Client: What stands out at this site on the target, a DUF1292 domain-containing protein from Bacteroidota?

Consultant: A tyrosine on a strand, offering both a ring and a hydroxyl, with several acidic residues nearby. All structures and binding changes here are computed, and none is confirmed by measurement.

Client: Here is the target: MNEVFVKKYWEEEEVLFYIHFQNGTAVAQIEISAEGKLFLSVDGPGDENAMLYDQPLSDLDLEEEDFISKEEFEEVWSEKG

And the starting nanobody, numbered sequentially rather than by an antibody scheme: EVQLVESGGGLVQAGGSLRLSCVASGIDIAGYVLAWYRQPPGNERDWVATIYDDRTKYADSVKGRFTVSRDNAKNTLYLQMNSLEPEDTATYYCWDYENQIWGQGTLVTVSS

This is the structural model for those sequences.
Amino acid sequence: MNEVFVKKYWEEEEVLFYIHFQNGTAVAQIEISAEGKLFLSVDGPGDENAMLYDQPLSDLDLEEEDFISKEEFEEVWSEKG
Amino acid sequence: EVQLVESGGGLVQAGGSLRLSCVASGIDIAGYVLAWYRQPPGNERDWVATIYDDRTKYADSVKGRFTVSRDNAKNTLYLQMNSLEPEDTATYYCWDYENQIWGQGTLVTVSS
């Protein structure tokens, strides 16, 4: 199982994204913006205004600093309640 | 409790400069994603700039004129505004993404 965790600020959306990829496919995602925090997963309830990132990990233009640990992702994910 | 307090706003002529400050308490700003937003009179709040880790991002309308920075020893976020235009007139707010906290705002008025 290839697990990758990403933290990336998307200025066009004004959103801080945390994304968990399994084998190159997003399975969990956190969106943090001035509107609040949104938690998405493949097994979670849907949201009318948000969806999991639907492209492969390889399509992201990432810098080395965008990769984070599982622990950092899970710390933020735990706020979901 | 996390608090953000902006200061440094005022009246300035077009072409002038101002530096805004946002003093934080209850967090160590070095580890947080922080932003400046502005609300022109009668309009919605617009994004200006964000700082996270050692990276900065700017709205196209301010790129090259504004610089966001932070001084970790003073726990303070700065916005250096140069070449100010009347369109920059707004109340400027400091924003903490992770804690979801706004400051109270500081008014900048740019006269022609």

Consultant: That tyrosine is the target's Y9. The binder's W47, T50, Y52 and Y97 surround it, while its R55 pairs with the target's E63 and D66. The starting design is the current lead until a mutant beats it.

Client: Would I regret ordering T to M at position 50 with E to D at position 98?

Consultant: Probably; predicted binding gets far worse. T50, in CDR2, hydrogen-bonds to target Y9, and the backbone of E98, in CDR3, bonds to target K37. Methionine lacks the hydroxyl and aspartate is shorter, but the mutant has no reliable pose, and neither mutation can be singled out.

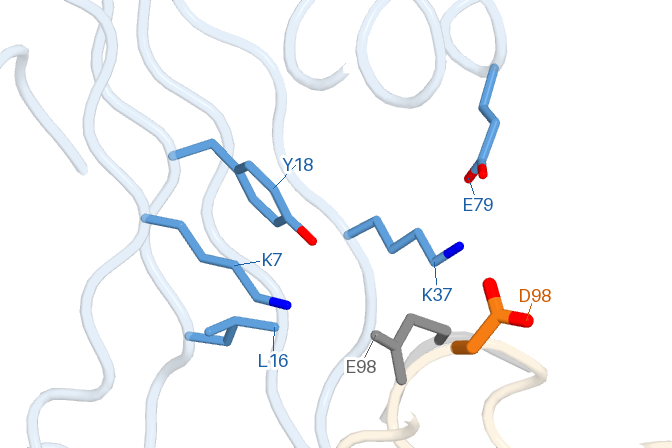
E to D at position 98, overlaid on the earlier pose, with the old side chain gray, the new one orange and target K7, L16, Y18 and K37 blue. Dashes in these pictures mark polar contacts in a single prediction; the discussion ignores those that don't recur across predictions.

Client: Does Y to R at position 97 do anything to binding?

Consultant: Yes, it is predicted to weaken it. Y97, in CDR3, hydrogen-bonds to target Y9 and the E14 backbone, and rests against Y9, I32 and S33. With arginine the binder docks differently, R97 meeting target E64, F67 and I68. The tyrosine may anchor the original orientation.

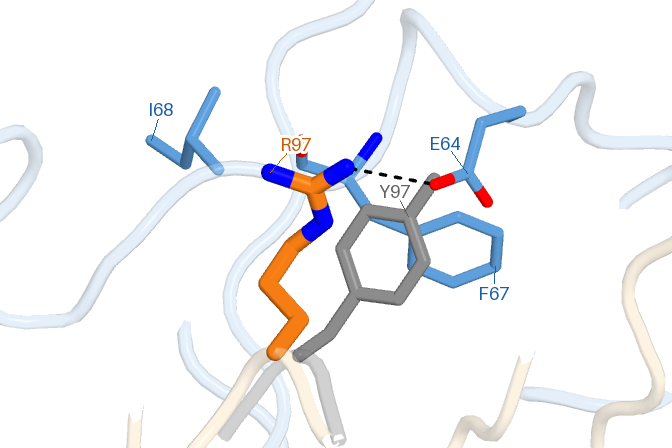
Y to R at position 97, with the old binder overlaid on the new pose, by target E64, F67 and I68.

Client: Categorise Y to F at position 52 plus R to Y at position 55: affinity-enhancing, reducing or neutral.

Consultant: Strongly affinity-reducing, by prediction. In CDR2, Y52 lies against target Y9 and R55 forms salt bridges with E63 and D66. The mutant gives up a hydroxyl and a positive charge together, and no dependable complex emerges.

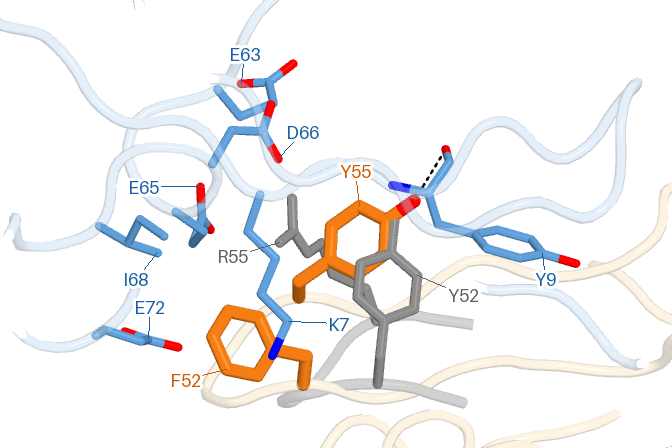
Y to F at position 52 and R to Y at position 55, near target Y9, E63 and D66.

Client: Does Y to I at position 97 with Q to E at position 100 hurt binding?

Consultant: Yes, badly in the model, which cannot place the binder with confidence. Isoleucine cannot supply Y97's side-chain hydrogen bonds. Q100, also in CDR3, bonds to the backbone of target S33 and G36, and glutamate lacks its amide donor. Either loss could matter.

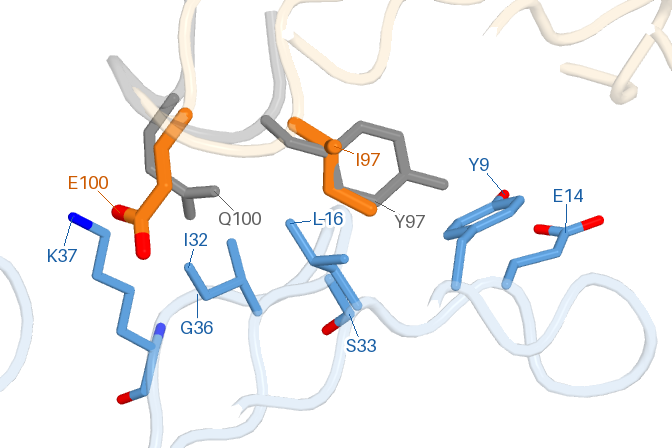
Y to I at position 97 and Q to E at position 100, near target Y9, E14, S33 and G36.

Client: I'm thinking about Y to H at position 52. Worth it?

Consultant: Probably, yes; a gain in binding is predicted. The tyrosine sat against target Y9, whereas histidine lies against K7. A smaller polar ring may fit better there, though that contact alone hardly explains the gain. This becomes the current lead.

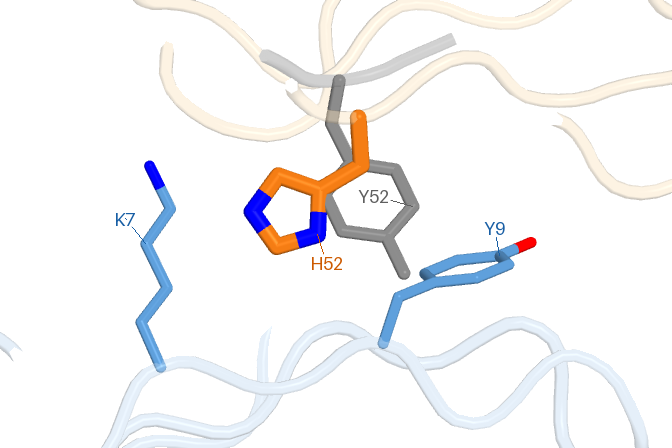
Y to H at position 52, beside target K7 and Y9.

Client: Would E to N at position 98 outcompete the current lead?

Consultant: No, it is expected to lose heavily, with no credible pose. In this lead, E98 forms a salt bridge with target K7, hydrogen-bonds to Y18 and touches L16, besides its backbone bond to K37. Asparagine is neutral and shorter, so it probably cannot do that work.

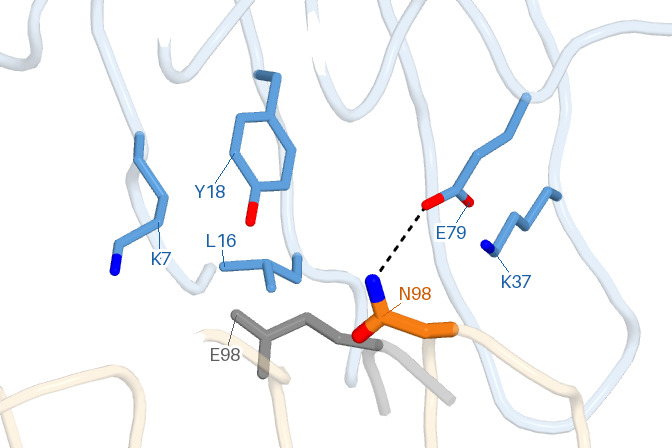
E to N at position 98, near target K7, L16, Y18 and K37.

Client: Is G to E at position 31 one I'd regret?

Consultant: Not really; predicted binding is about the same. Either residue at this CDR1 position only grazes target K7. The binder's W47 picks up a hydrogen bond to Y9, without evident benefit, so the lead keeps its glycine.

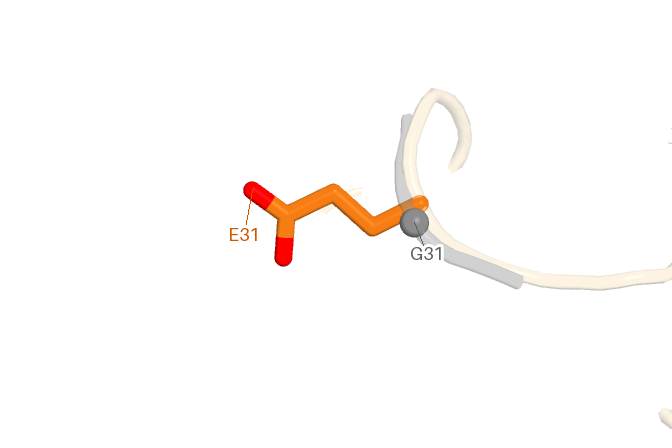
G to E at position 31, with no target residue close enough to draw.

Client: Does D to W at position 53 with E to A at position 98 change binding at all?

Consultant: Yes, the prediction is much weaker binding and an uncertain pose. D53, in CDR2, only brushes target E65, while alanine removes the acid that pairs with target K7. I suspect position 98, given the asparagine result, but the bulky tryptophan could contribute.

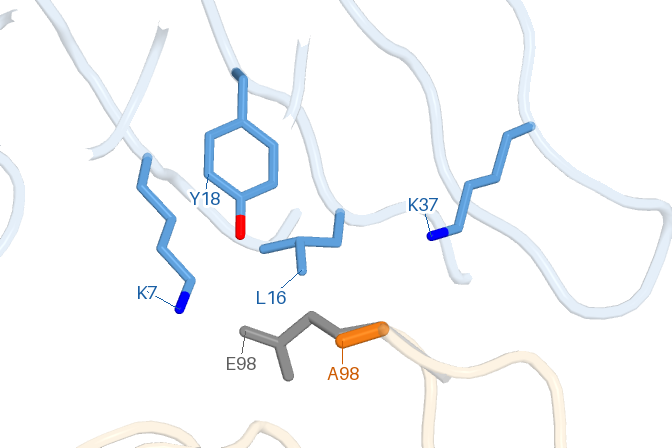
E to A at position 98, overlaid on the earlier pose, near target K7, L16, Y18 and K37.

Client: How would you categorise R to Y at position 55 alone?

Consultant: Sharply affinity-reducing in the prediction, with no trustworthy pose. Tyrosine cannot replace the salt bridges to target E63 and D66, so that acidic patch seems to want a positive charge. This mutation could also account for the earlier result with F52.

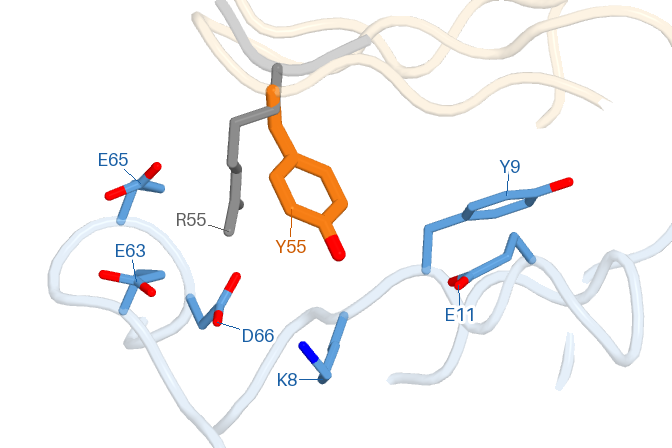
R to Y at position 55, near target E63, E65 and D66.

Client: Does H to R at position 52 with K to Y at position 57 hurt?

Consultant: No, it is predicted to help. R52 keeps histidine's contact with target K7, and adds a salt bridge to D66 and hydrogen bonds to the K7 and E65 backbones, plausibly offsetting the like charge on K7. Y57, in CDR2, trades lysine's salt bridge with target E11 for packing against both Y9 and E11. The binder's Y37 also swaps its bond to E14 for contact with A34. The credit cannot be divided, and both mutations enter the current lead.

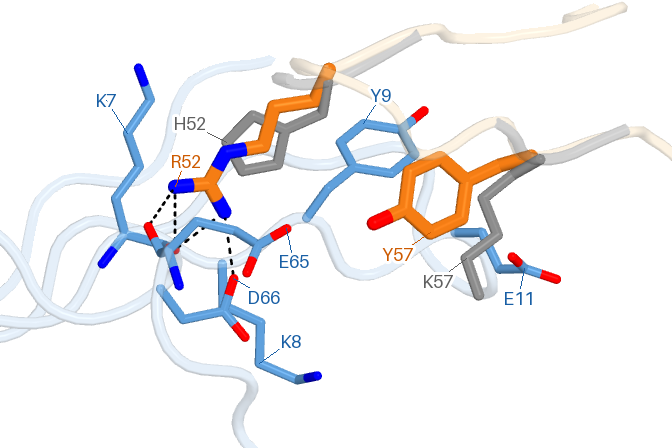
H to R at position 52 and K to Y at position 57, near target K7, Y9, E11, E65 and D66.

Client: Is T to Y at position 50 worthwhile?

Consultant: Probably not; binding is predicted to fall steeply, and the pose is unresolved. Threonine both touches and hydrogen-bonds to target Y9. Tyrosine keeps a hydroxyl but, like the earlier methionine, is larger, which suggests space is tight.

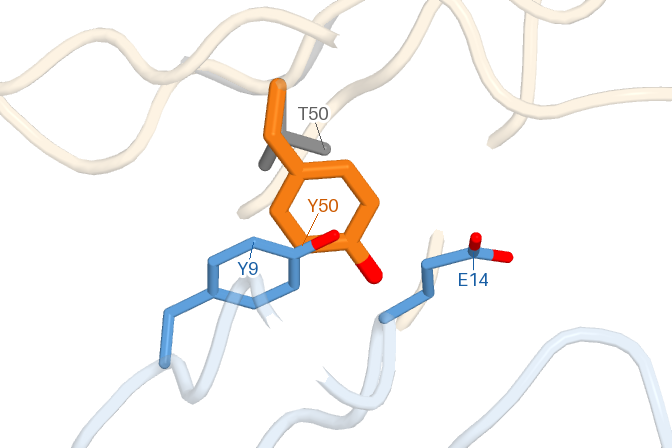
T to Y at position 50, overlaid on the earlier pose, near target Y9 and E14.

Client: Would Y to A at position 97 beat the current lead?

Consultant: No, it is predicted to lose. Y97 here packs against target Y9, E14, L16, I32 and S33, whereas alanine only skims L16, I32 and K37. The hydrogen bonds from position 97 vanish, as does the one from binder Q100 to G36. Extra packing by the binder's W47 and W95 apparently cannot compensate.

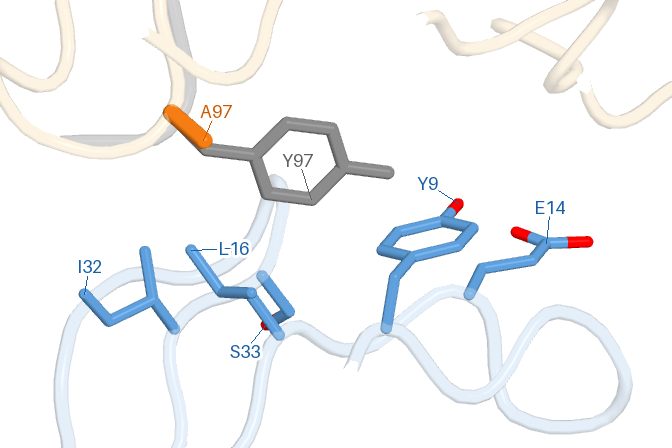
Y to A at position 97, among target Y9, E14, L16, I32 and S33.

Client: Would I regret V to L at position 33 with Y to L at position 58?

Consultant: Probably; modelled binding gets worse. In CDR1, V33 touches target L16, and leucine reaches Y9 too, but the binder's Y97 loses L16 and its Y37 loses A34. In CDR2, position 58 gives up a faint contact with E11. L33 may crowd its neighbours, though neither mutation is isolated.

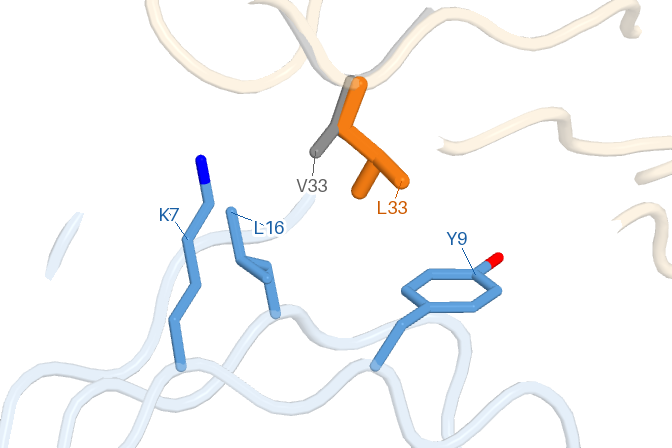
V to L at position 33, near target K7, Y9 and L16.

Client: Does R to T at position 55 with Y to A at position 57 affect binding?

Consultant: Yes, it is expected to weaken it. T55 hydrogen-bonds to target E65 but forfeits arginine's D66 salt bridge and E63 contact. A57 still touches target E11 but no longer Y9. Both losses are plausible causes.

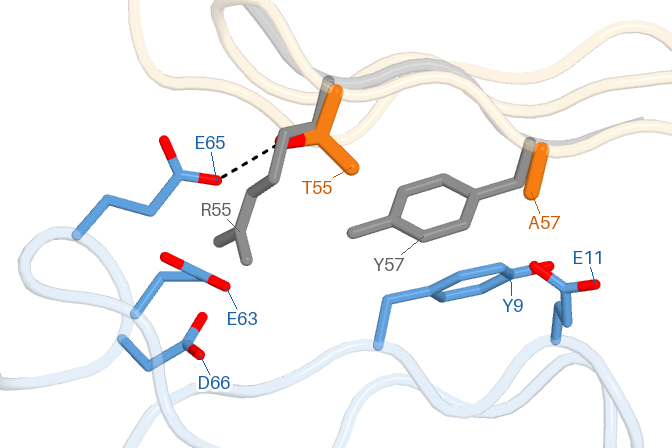
R to T at position 55 and Y to A at position 57, near target Y9, E11, E63, E65 and D66.

Client: Which category fits Y to D at position 97?

Consultant: Affinity-reducing, by a wide predicted margin, with no convincing pose. Aspartate removes the ring lying against target Y9, L16 and I32, and would put a negative charge near E14. Every replacement tried here suggests the spot needs tyrosine's shape and hydroxyl.

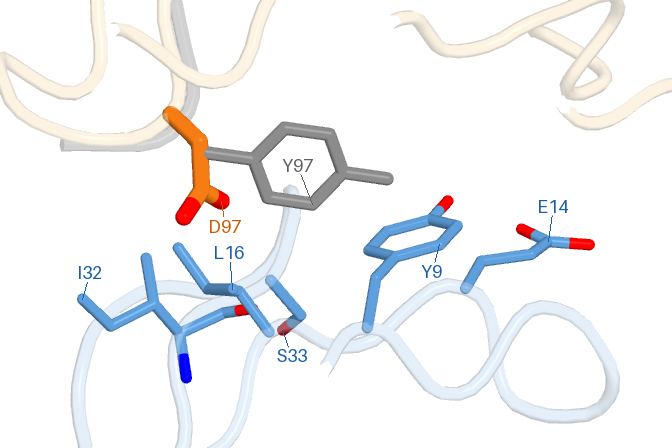
Y to D at position 97, overlaid on the earlier pose, among target Y9, E14, L16 and I32.

Client: Does E to G at position 98 hurt?

Consultant: Yes, severely in the prediction, which settles on no firm pose. Glycine could keep the backbone bond to target K37, but cannot pair with K7 or pack against L16, and may loosen the loop.

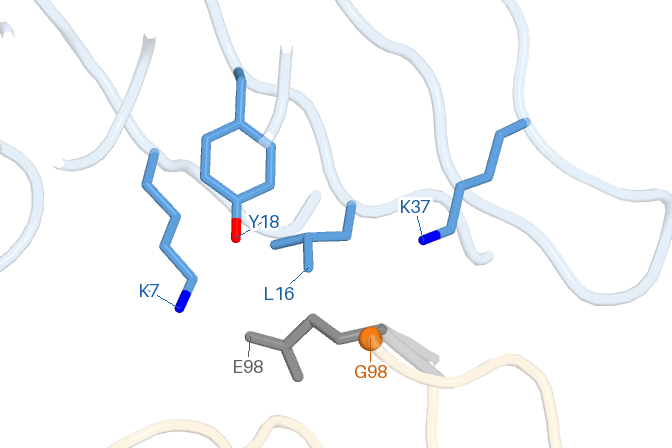
E to G at position 98, overlaid on the earlier pose, near target K7, L16, Y18 and K37.

Client: Which design is best overall?

Consultant: The one with Y to R at position 52 and K to Y at position 57. It is predicted to bind far better than the start, with a confidently modelled interface.

Its sequence is: EVQLVESGGGLVQAGGSLRLSCVASGIDIAGYVLAWYRQPPGNERDWVATIRDDRTYYADSVKGRFTVSRDNAKNTLYLQMNSLEPEDTATYYCWDYENQIWGQGTLVTVSS

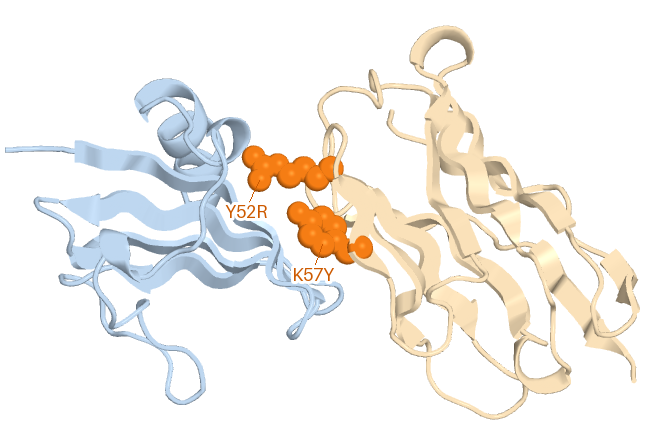
The whole final complex, with the target pale blue, the binder pale orange and the side chains that differ from the start as orange spheres.

Client: So what does this target want from a binder?

Consultant: The predictions favor enclosing target Y9 with the binder's Y97, a small hydroxyl-bearing T50 and aromatic W47 and Y57. They favor arginines at binder positions 52 and 55, facing the acidic patch around target D66, and glutamate at 98, reaching target K7. The evidence for R52 and Y57 is mainly as a pair. Binder Q100 bonds to the backbone of target S33 and G36, while Y37, W95 and W102 cover A34, though their individual contributions are untested.

They argue against bulk at binder position 50, replacing Y97, removing the charge at 55, and shortening or neutralising E98. Adding an acid at the peripheral position 31 brings no predicted gain.